# Designing a nanobody against a cupin domain-containing protein from Nitrososphaerota

Target sequence: MGVKVWRWGSKEWKDVDEGIRRKVVATVEGCMIAVYEIKKGAKVPMHNHPEMQMGVIIEGKGMFRTGGGDVTLVKGDSYSLDSGEYHEFEALEDCIVVDLFIPAREDFKKEVKEPDLII

Starting nanobody (both chains numbered sequentially): QVQLVESGGGLVQAGGSLRLSCAASGRTSDIVSMGWFRQAPGKERDIVAAILRVNDKTYYADSVKGRFTISRDNAKNTVYLQMNSLKPEDTAVYYCNAQRRDSNSVPGIHSWGQGTQVTVSS

Predicted starting complex, target first:
């Protein structure tokens, strides 16, 4: 019982592609939060994964490209991608994006540590 | 580390059907998704259809929904694309794709086949 806290400053960035880095912020059973910094012009190529993904653009402007069309997202916009949905993202400006994965990405779990504080 | 071999392309009249197959070999246990992309002359390579390994959930581009069906033979790590009601705009080189998970790469590790030509005459 209580609040589990993961301090922002205690997490390390991981470079995961040219101009793209990730910080896996927190995880619980059933979901995971990660933050991406994506430099202007960097692109996450078309891919999918079994985890559902919701996200919000915290800073910047980006383009999602899917098999059904493209959409530009700006600061404050949210999005969701169902399990298996193919998607590509291109940063049109430097972006900070917060993503929620449901369920938690098993392949990212070693990037997140135990909570810094449990009250 | 994953090899993909496509077959089944060819020339067909509009309204006809073709079935593509793609057999995966090598390090196949890490594959999370297999599917098909296509590239028409002068165009970028676009997703057509995909199937997830874990639960067989399928994905289709809007332009092919209702006409194309992707399926899988788990015993052989082979995926199939049944293409019905073909149109001239379906003319392209079709590439098999397999995604393997890699936490060091946002899109994961992608393997591609050599491509098979599909030509739909009017």

Every structure and change in binding described here is predicted rather than measured.

## Trial 1

Problem: Is Ser33His + Ser103Tyr a favourable change for binding the target?

Solution: No, it is predicted to be strongly unfavourable. In the starting nanobody, Ser33 in CDR1 hydrogen-bonds to target Asn48, while Ser103 in CDR3 bonds to target Lys14 and, through its backbone, Arg22. Bulky rings may not fit these polar sites, but the variant has no reliable pose to show this. The starting sequence remains the working design.

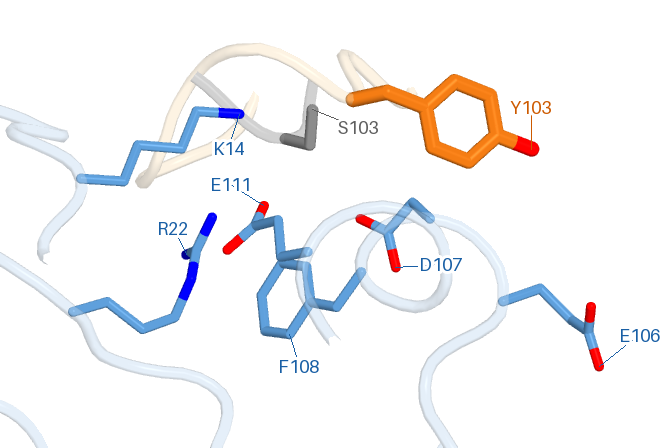
Ser103Tyr overlaid on the earlier pose near target Lys14, Arg22 and Phe108, with the old side chain gray, the new one orange and target residues blue. Dashes in these pictures mark polar contacts in a single prediction; the text goes by what most predictions agree on, which may be fewer bonds.

## Trial 2

Problem: How does Ser33Gly + Leu52Met + Ser103Val affect the favourability of binding?

Solution: It goes down in the prediction, and the mutations are dropped. Both serines lose their hydroxyls, and flexible methionine replaces the CDR2 leucine resting on target Pro50 and Gly84. Lost hydrogen bonds are a plausible cause, although the modelled pose is uncertain.

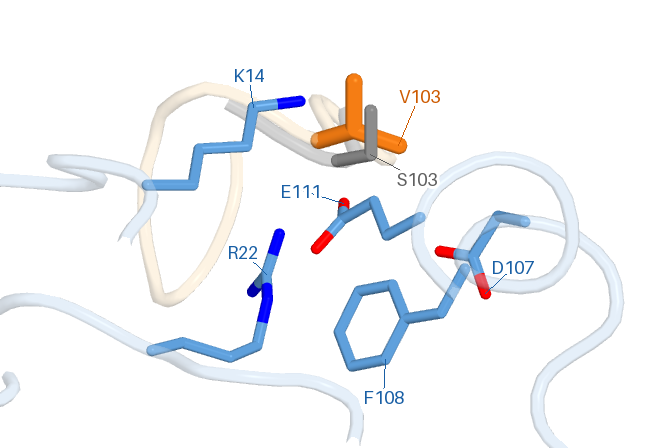
Ser103Val near target Lys14, Arg22, Asp107 and Phe108.

## Trial 3

Problem: Does Ser103Phe + Val106Tyr represent an improvement in binding?

Solution: No, it is a predicted regression and is set aside. Val106 in CDR3 normally sits against target Val16 and Val44, a hydrophobic contact that tyrosine may crowd. Phenylalanine also removes the Ser103 hydroxyl. With no dependable pose, both explanations are tentative.

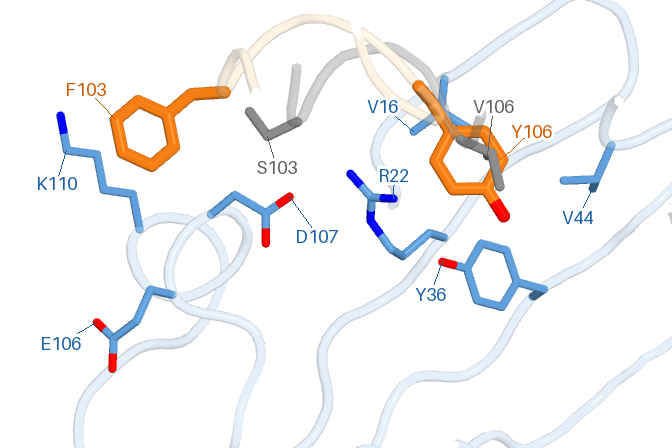
Val106Tyr and Ser103Phe near target Val16, Arg22, Tyr36, Val44 and Asp107.

## Trial 4

Problem: Does Leu52Arg + Asn97Arg + Ser105Asp make the nanobody bind better?

Solution: No, it is predicted to bind worse and is not kept. Arginine puts a charge where Leu52 makes nonpolar contact with target Pro50. In CDR3, Asn97 and Ser105 only graze target Tyr86 and Val16, respectively. Burying new charges could be costly, but the variant cannot be placed with confidence.

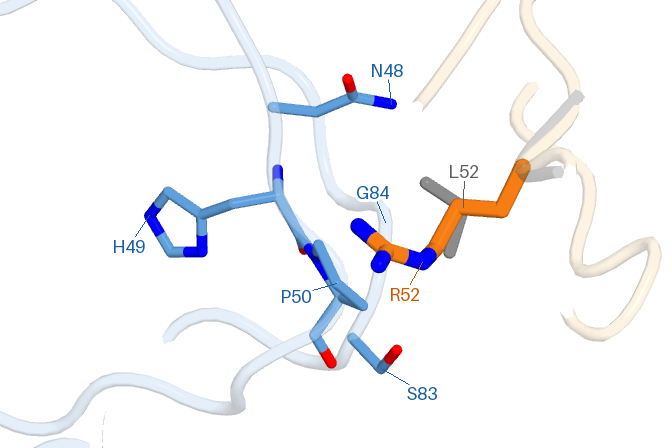
Leu52Arg overlaid on the earlier pose near target His49, Pro50 and Gly84.

## Trial 5

Problem: Does Ser33Asp + Ser105Asn show enhanced affinity over the working design?

Solution: No, predicted affinity is diminished, so both serines stay. Aspartate can accept hydrogen bonds but normally cannot donate them as serine does, which may matter beside target Asn48. The pose is unresolved, and the marginal contact at binder position 105 offers no explanation.

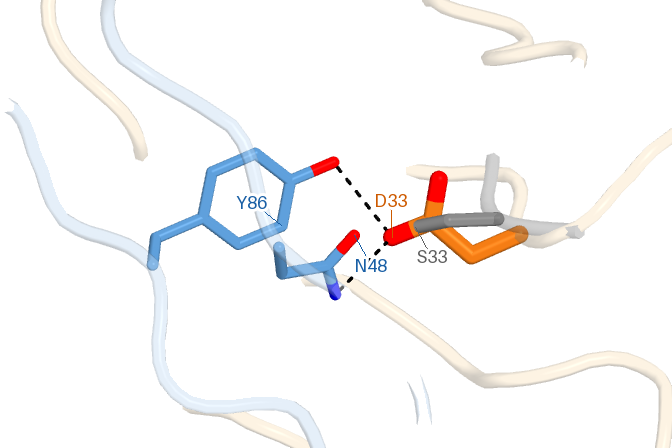
Ser33Asp near target Asn48 and Tyr86.

## Trial 6

Problem: Would Val32Ile + Ser105Lys outcompete the working design for the target?

Solution: Yes, the prediction suggests it would, and it becomes the working design. In CDR1, Val32 has no lasting contact, whereas the longer isoleucine reaches target His49. Lys105 forms a salt bridge with target Asp17, and neighbouring binder Val106 gains a backbone hydrogen bond with target Val16. Either mutation could account for the gain.

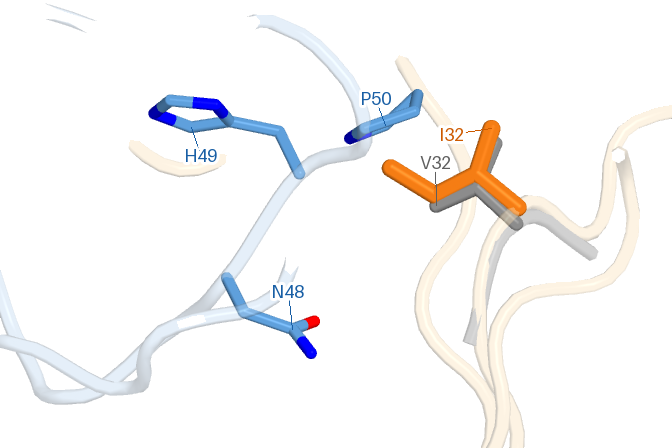
Val32Ile near target Asn48, His49 and Pro50.

## Trial 7

Problem: Is Ile32Leu + Arg101Ile + Val106Leu a favourable change?

Solution: No, it is computed to be highly unfavourable and is discarded. Arg101 in CDR3 forms salt bridges with target Glu51 and Asp107, acidic partners that isoleucine cannot satisfy. The leucines also reshape contacts with target His49 and the patch around Val16. No trustworthy pose emerges to distinguish these effects.

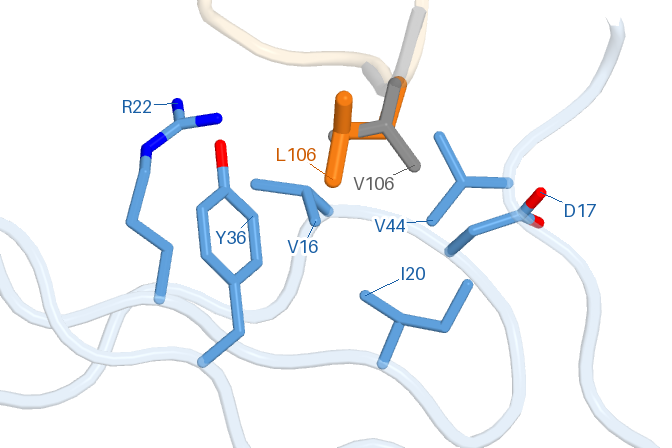
Val106Leu near target Val16, Asp17, Ile20 and Val44.

## Trial 8

Problem: How does the favourability of binding respond to Ile32Tyr + Lys57Asn + Gln99Gly?

Solution: It drops sharply in the prediction, leaving the working design unchanged. Gln99 in CDR3 lies against target His47 and hydrogen-bonds to Asn48 and Tyr86, and glycine removes that side chain entirely. Asparagine shortens the CDR2 residue reaching target Ser83, while tyrosine adds bulk beside target His49. Any of these could hurt, and the pose is uncertain.

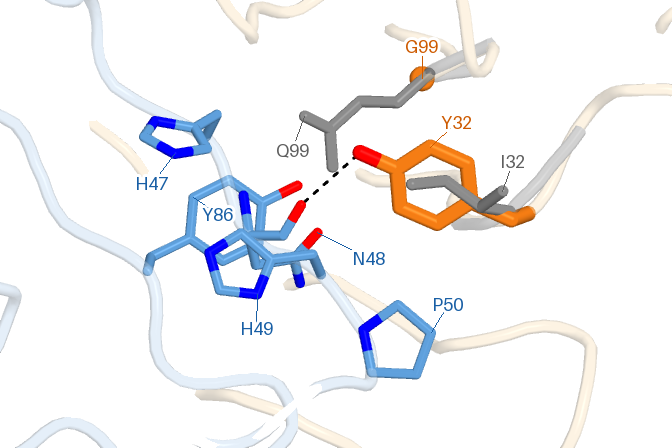
Ile32Tyr and Gln99Gly near target His47, Asn48, His49 and Tyr86.

## Trial 9

Problem: Does Ile31Phe + Asn104Asp + Pro107Ala improve binding?

Solution: Yes, it is a large predicted improvement and becomes the working design. In CDR3, Asp104 turns a hydrogen bond with target Lys14 into a salt bridge, and Ala107 keeps proline's contacts with target Pro45 and His47. Position 31 in CDR1 makes no stable contact before or after. The charge pair is an appealing explanation, but it is not tested alone.

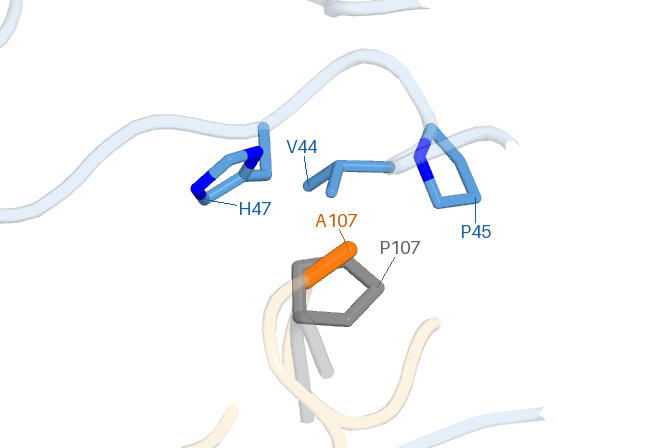
Pro107Ala near target Val44, Pro45 and His47.

## Trial 10

Problem: Does Ser33Tyr + Tyr59Glu make the nanobody bind better?

Solution: No, modelled binding is worse, and neither mutation is kept. Tyr33 leans on target Asn48 and His49 but loses serine's hydrogen bond, and binder Ile32 loses His49. In CDR2, Glu59 gives up tyrosine's contacts with target Gly67, Glu85 and Tyr86 and rests on Gly84 instead. Its negative charge may be unwelcome near target Glu85.

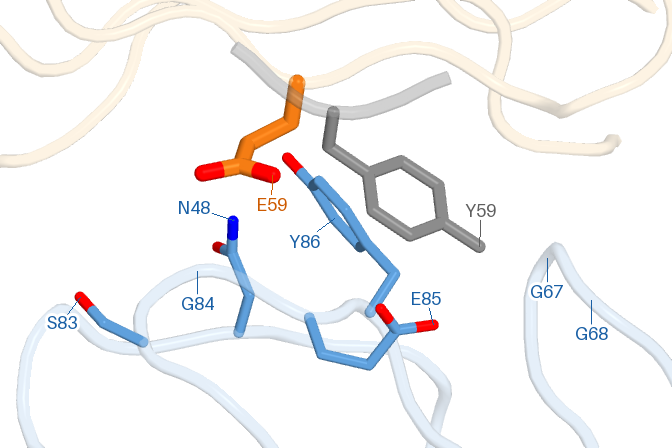
Tyr59Glu near target Gly67, Gly84, Glu85 and Tyr86.

## Trial 11

Problem: Does Tyr59Phe + Arg101Gln enhance affinity over the working design?

Solution: No, predicted affinity is comparable, so the working design stands. Phe59 still lies against target Glu85 and Tyr86 but loses the hydrogen bond to the Gly67 backbone. Gln101 trades the salt bridges for a hydrogen bond to target Glu51 and still touches Asp107. Removing a positive charge near target Arg105 may offset that loss.

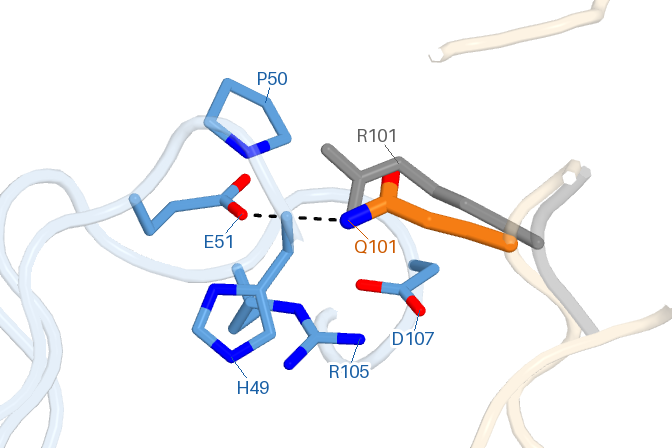
Arg101Gln near target Glu51, Arg105 and Asp107.

## Trial 12

Problem: Would Ala50Asn + Leu52Phe + Asn97Thr outcompete the working design?

Solution: No, it is expected to lose and is dropped. Asn50 in CDR2 adds a hydrogen bond to target Tyr86, which Thr97 no longer touches. Phe52 extends leucine's contacts to target Asn48 and His49, while binder Ser33 and Ile32 lose their hold on those same residues. The larger ring may be displacing CDR1.

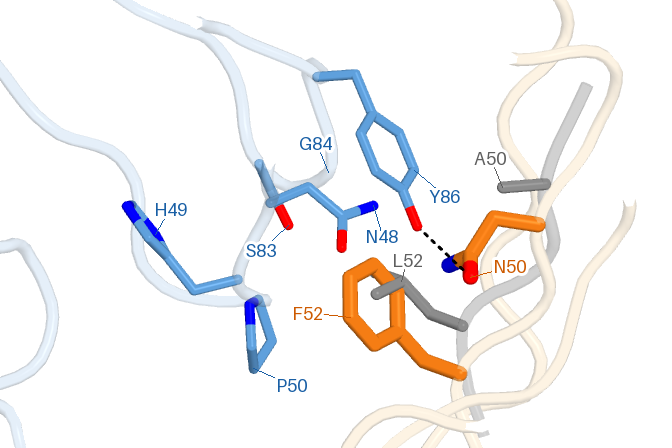
Leu52Phe and Ala50Asn near target Asn48, His49, Pro50 and Tyr86.

## Trial 13

Problem: Is Ala50Gly + Tyr59Asn a favourable change for binding?

Solution: Yes, it is predicted to be favourable and becomes the working design. Gly50 only brushes target Tyr86, where alanine sat against it. Asn59 gives up target Gly67 and Tyr86 but touches Gly84 and hydrogen-bonds to Glu85, a natural partner for a neutral amide. Smaller side chains may let CDR2 settle better. The gain comes despite binder Lys105 losing its salt bridge.

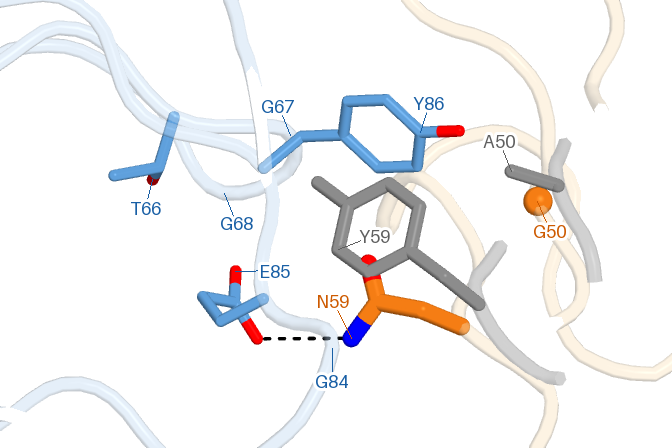
Tyr59Asn and Ala50Gly near target Gly84, Glu85 and Tyr86.

## Trial 14

Problem: What does Leu52Tyr + Ala107Gly do to the favourability of binding?

Solution: It falls steeply in the prediction, and the pair is discarded. Tyr52 adds hydrogen bonds to the backbone of target His49 and Gly84, but binder Ile32, Phe37 and Val54 each lose a contact. Gly107 retains only a faint touch on target Pro45 and His47. Crowding in CDR2 and looser packing in CDR3 may both contribute.

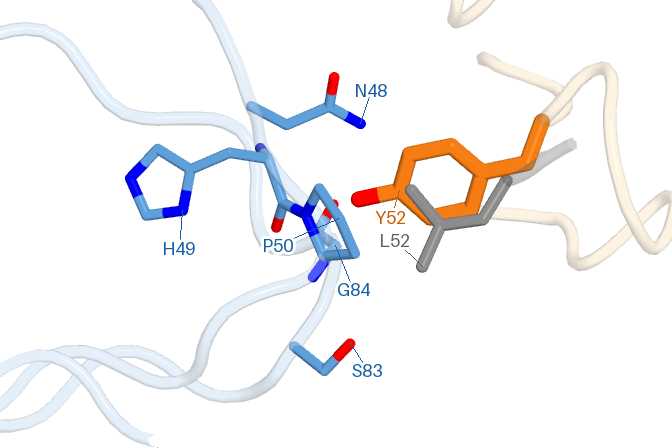
Leu52Tyr near target Asn48, His49, Pro50 and Gly84.

## Trial 15

Problem: Does Lys105Glu + Ala107Asn represent an improvement?

Solution: No, computed binding is neither better nor worse, so the working design stays. By now Lys105 only skims target Val16 and Asp17, which may explain why reversing its charge is tolerated. Asn107 preserves alanine's contacts with target Pro45 and His47.

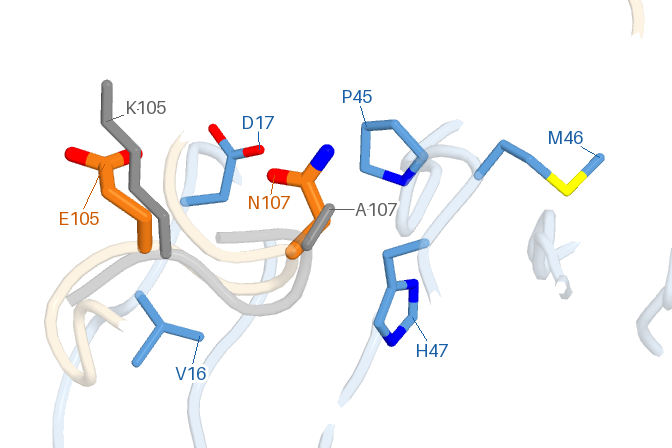
Ala107Asn and Lys105Glu near target Val16, Asp17, Pro45 and His47.

## Trial 16

Problem: Does Val54Ser + Lys57Arg make the nanobody bind better?

Solution: No, predicted binding stays about the same, and neither is adopted. In CDR2, Ser54 loses most of valine's contact with target Pro50. Arg57 still rests on target Ser83 but lacks lysine's hydrogen bond to its backbone. These interactions appear to contribute little.

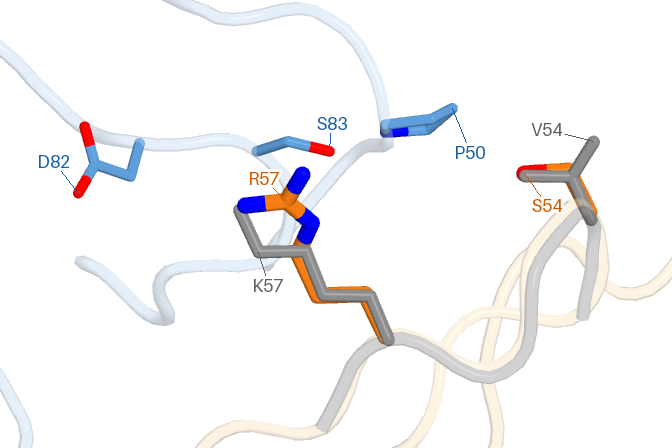
Lys57Arg and Val54Ser near target Pro50, Asp82 and Ser83.

## Trial 17

Problem: Does Asn59Val + Val106Lys + Ala107Tyr show enhanced affinity?

Solution: No, modelled affinity is diminished, and the variant is set aside. Val59 cannot hydrogen-bond to target Glu85. Lys106 abandons valine's contacts with target Val16, Tyr36 and Val44, along with its backbone bond to Asp17, and merely approaches Arg22. Tyr107 additionally reaches target Asp17 and Val44, apparently without making up the losses.

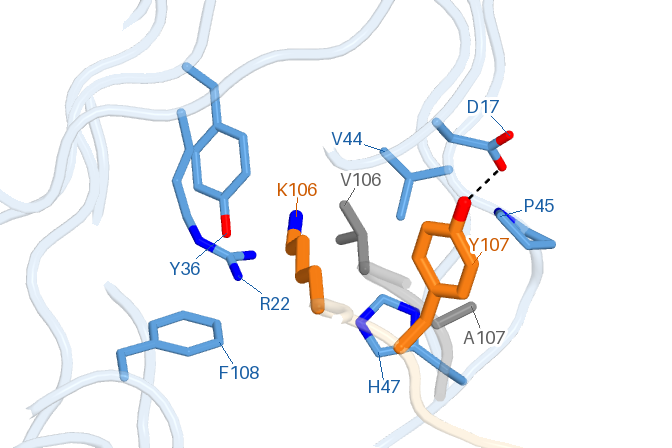
Val106Lys and Ala107Tyr near target Asp17, Arg22, Tyr36, Val44 and His47.

## Trial 18

Problem: Would Gly35Tyr + Ala107Gly outcompete the working design?

Solution: No, it is predicted to lose by a wide margin and is not kept. In CDR1, Gly35 hardly meets the target, whereas Tyr35 presses on target His47, Asn48 and Tyr86 and hydrogen-bonds to Asn48. However, binder Phe37 loses target Tyr86, and Gly107 again slackens the contact with target Pro45 and His47. Both variants carrying Gly107 do badly, though neither isolates it.

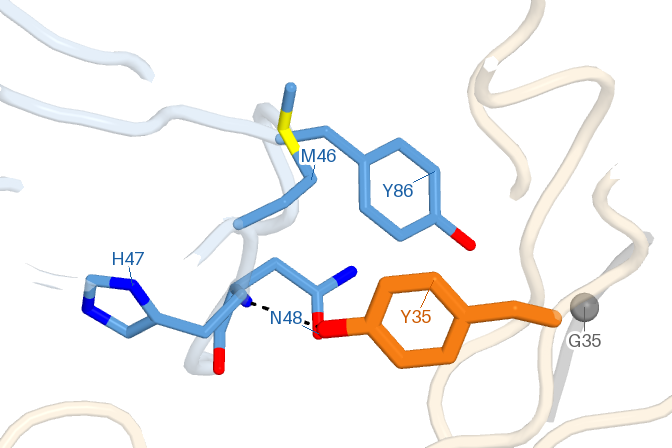
Gly35Tyr near target Met46, His47, Asn48 and Tyr86.

## What this target wants from a binder

The best design comes from trial 13 and carries Ile31Phe + Val32Ile + Ala50Gly + Tyr59Asn + Asn104Asp + Ser105Lys + Pro107Ala. It has a confidently modelled interface and is predicted to bind far better than the start.

Final sequence: QVQLVESGGGLVQAGGSLRLSCAASGRTSDFISMGWFRQAPGKERDIVAGILRVNDKTNYADSVKGRFTISRDNAKNTVYLQMNSLKPEDTAVYYCNAQRRDSDKVAGIHSWGQGTQVTVSS

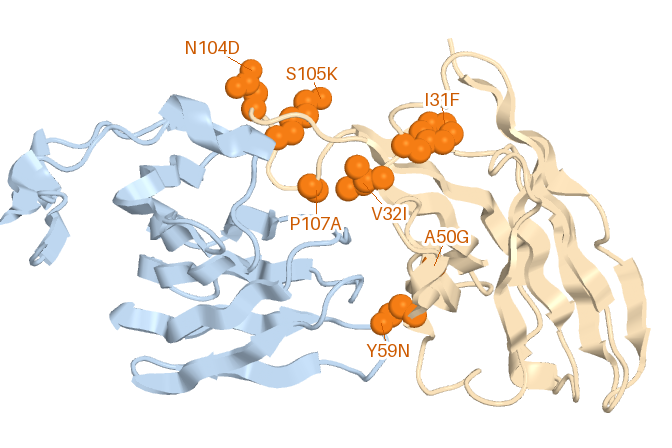
The final complex, with the target pale blue, the binder pale orange and side chains that differ from the start shown as orange spheres.

Because the mutations come in groups, preferences at single positions are inferences. In CDR3, the predictions favour Asp104 and Ser103 beside target Lys14, a polar or basic residue at 101 facing target Glu51 and Asp107, and Gln99 against target His47 and Asn48. They favour compact, hydrophobic Val106 on target Val16, Tyr36 and Val44, and a modest side chain such as Ala107 on target Pro45 and His47.

In CDR1 and CDR2, they favour Ile32 on target His49, the small Ser33 hydroxyl at target Asn48, and aliphatic Leu52 on target Pro50. Gly50 suits the design together with Asn59, which bonds to target Glu85. Binder positions 54, 57 and 105 look more tolerant.

The framework also contributes, although it is never varied. Binder Phe37 and Ile47 cover target Met46 and Tyr86, and binder Glu44 and Asp46 pair with target Arg65.

The predictions disfavour replacing Ser33 or Ser103, enlarging Val106, stripping positions 99 or 107 to glycine, and placing aromatic rings at 35 or 52. Such rings add contacts of their own, but the modelled variants lose others nearby and fare worse overall.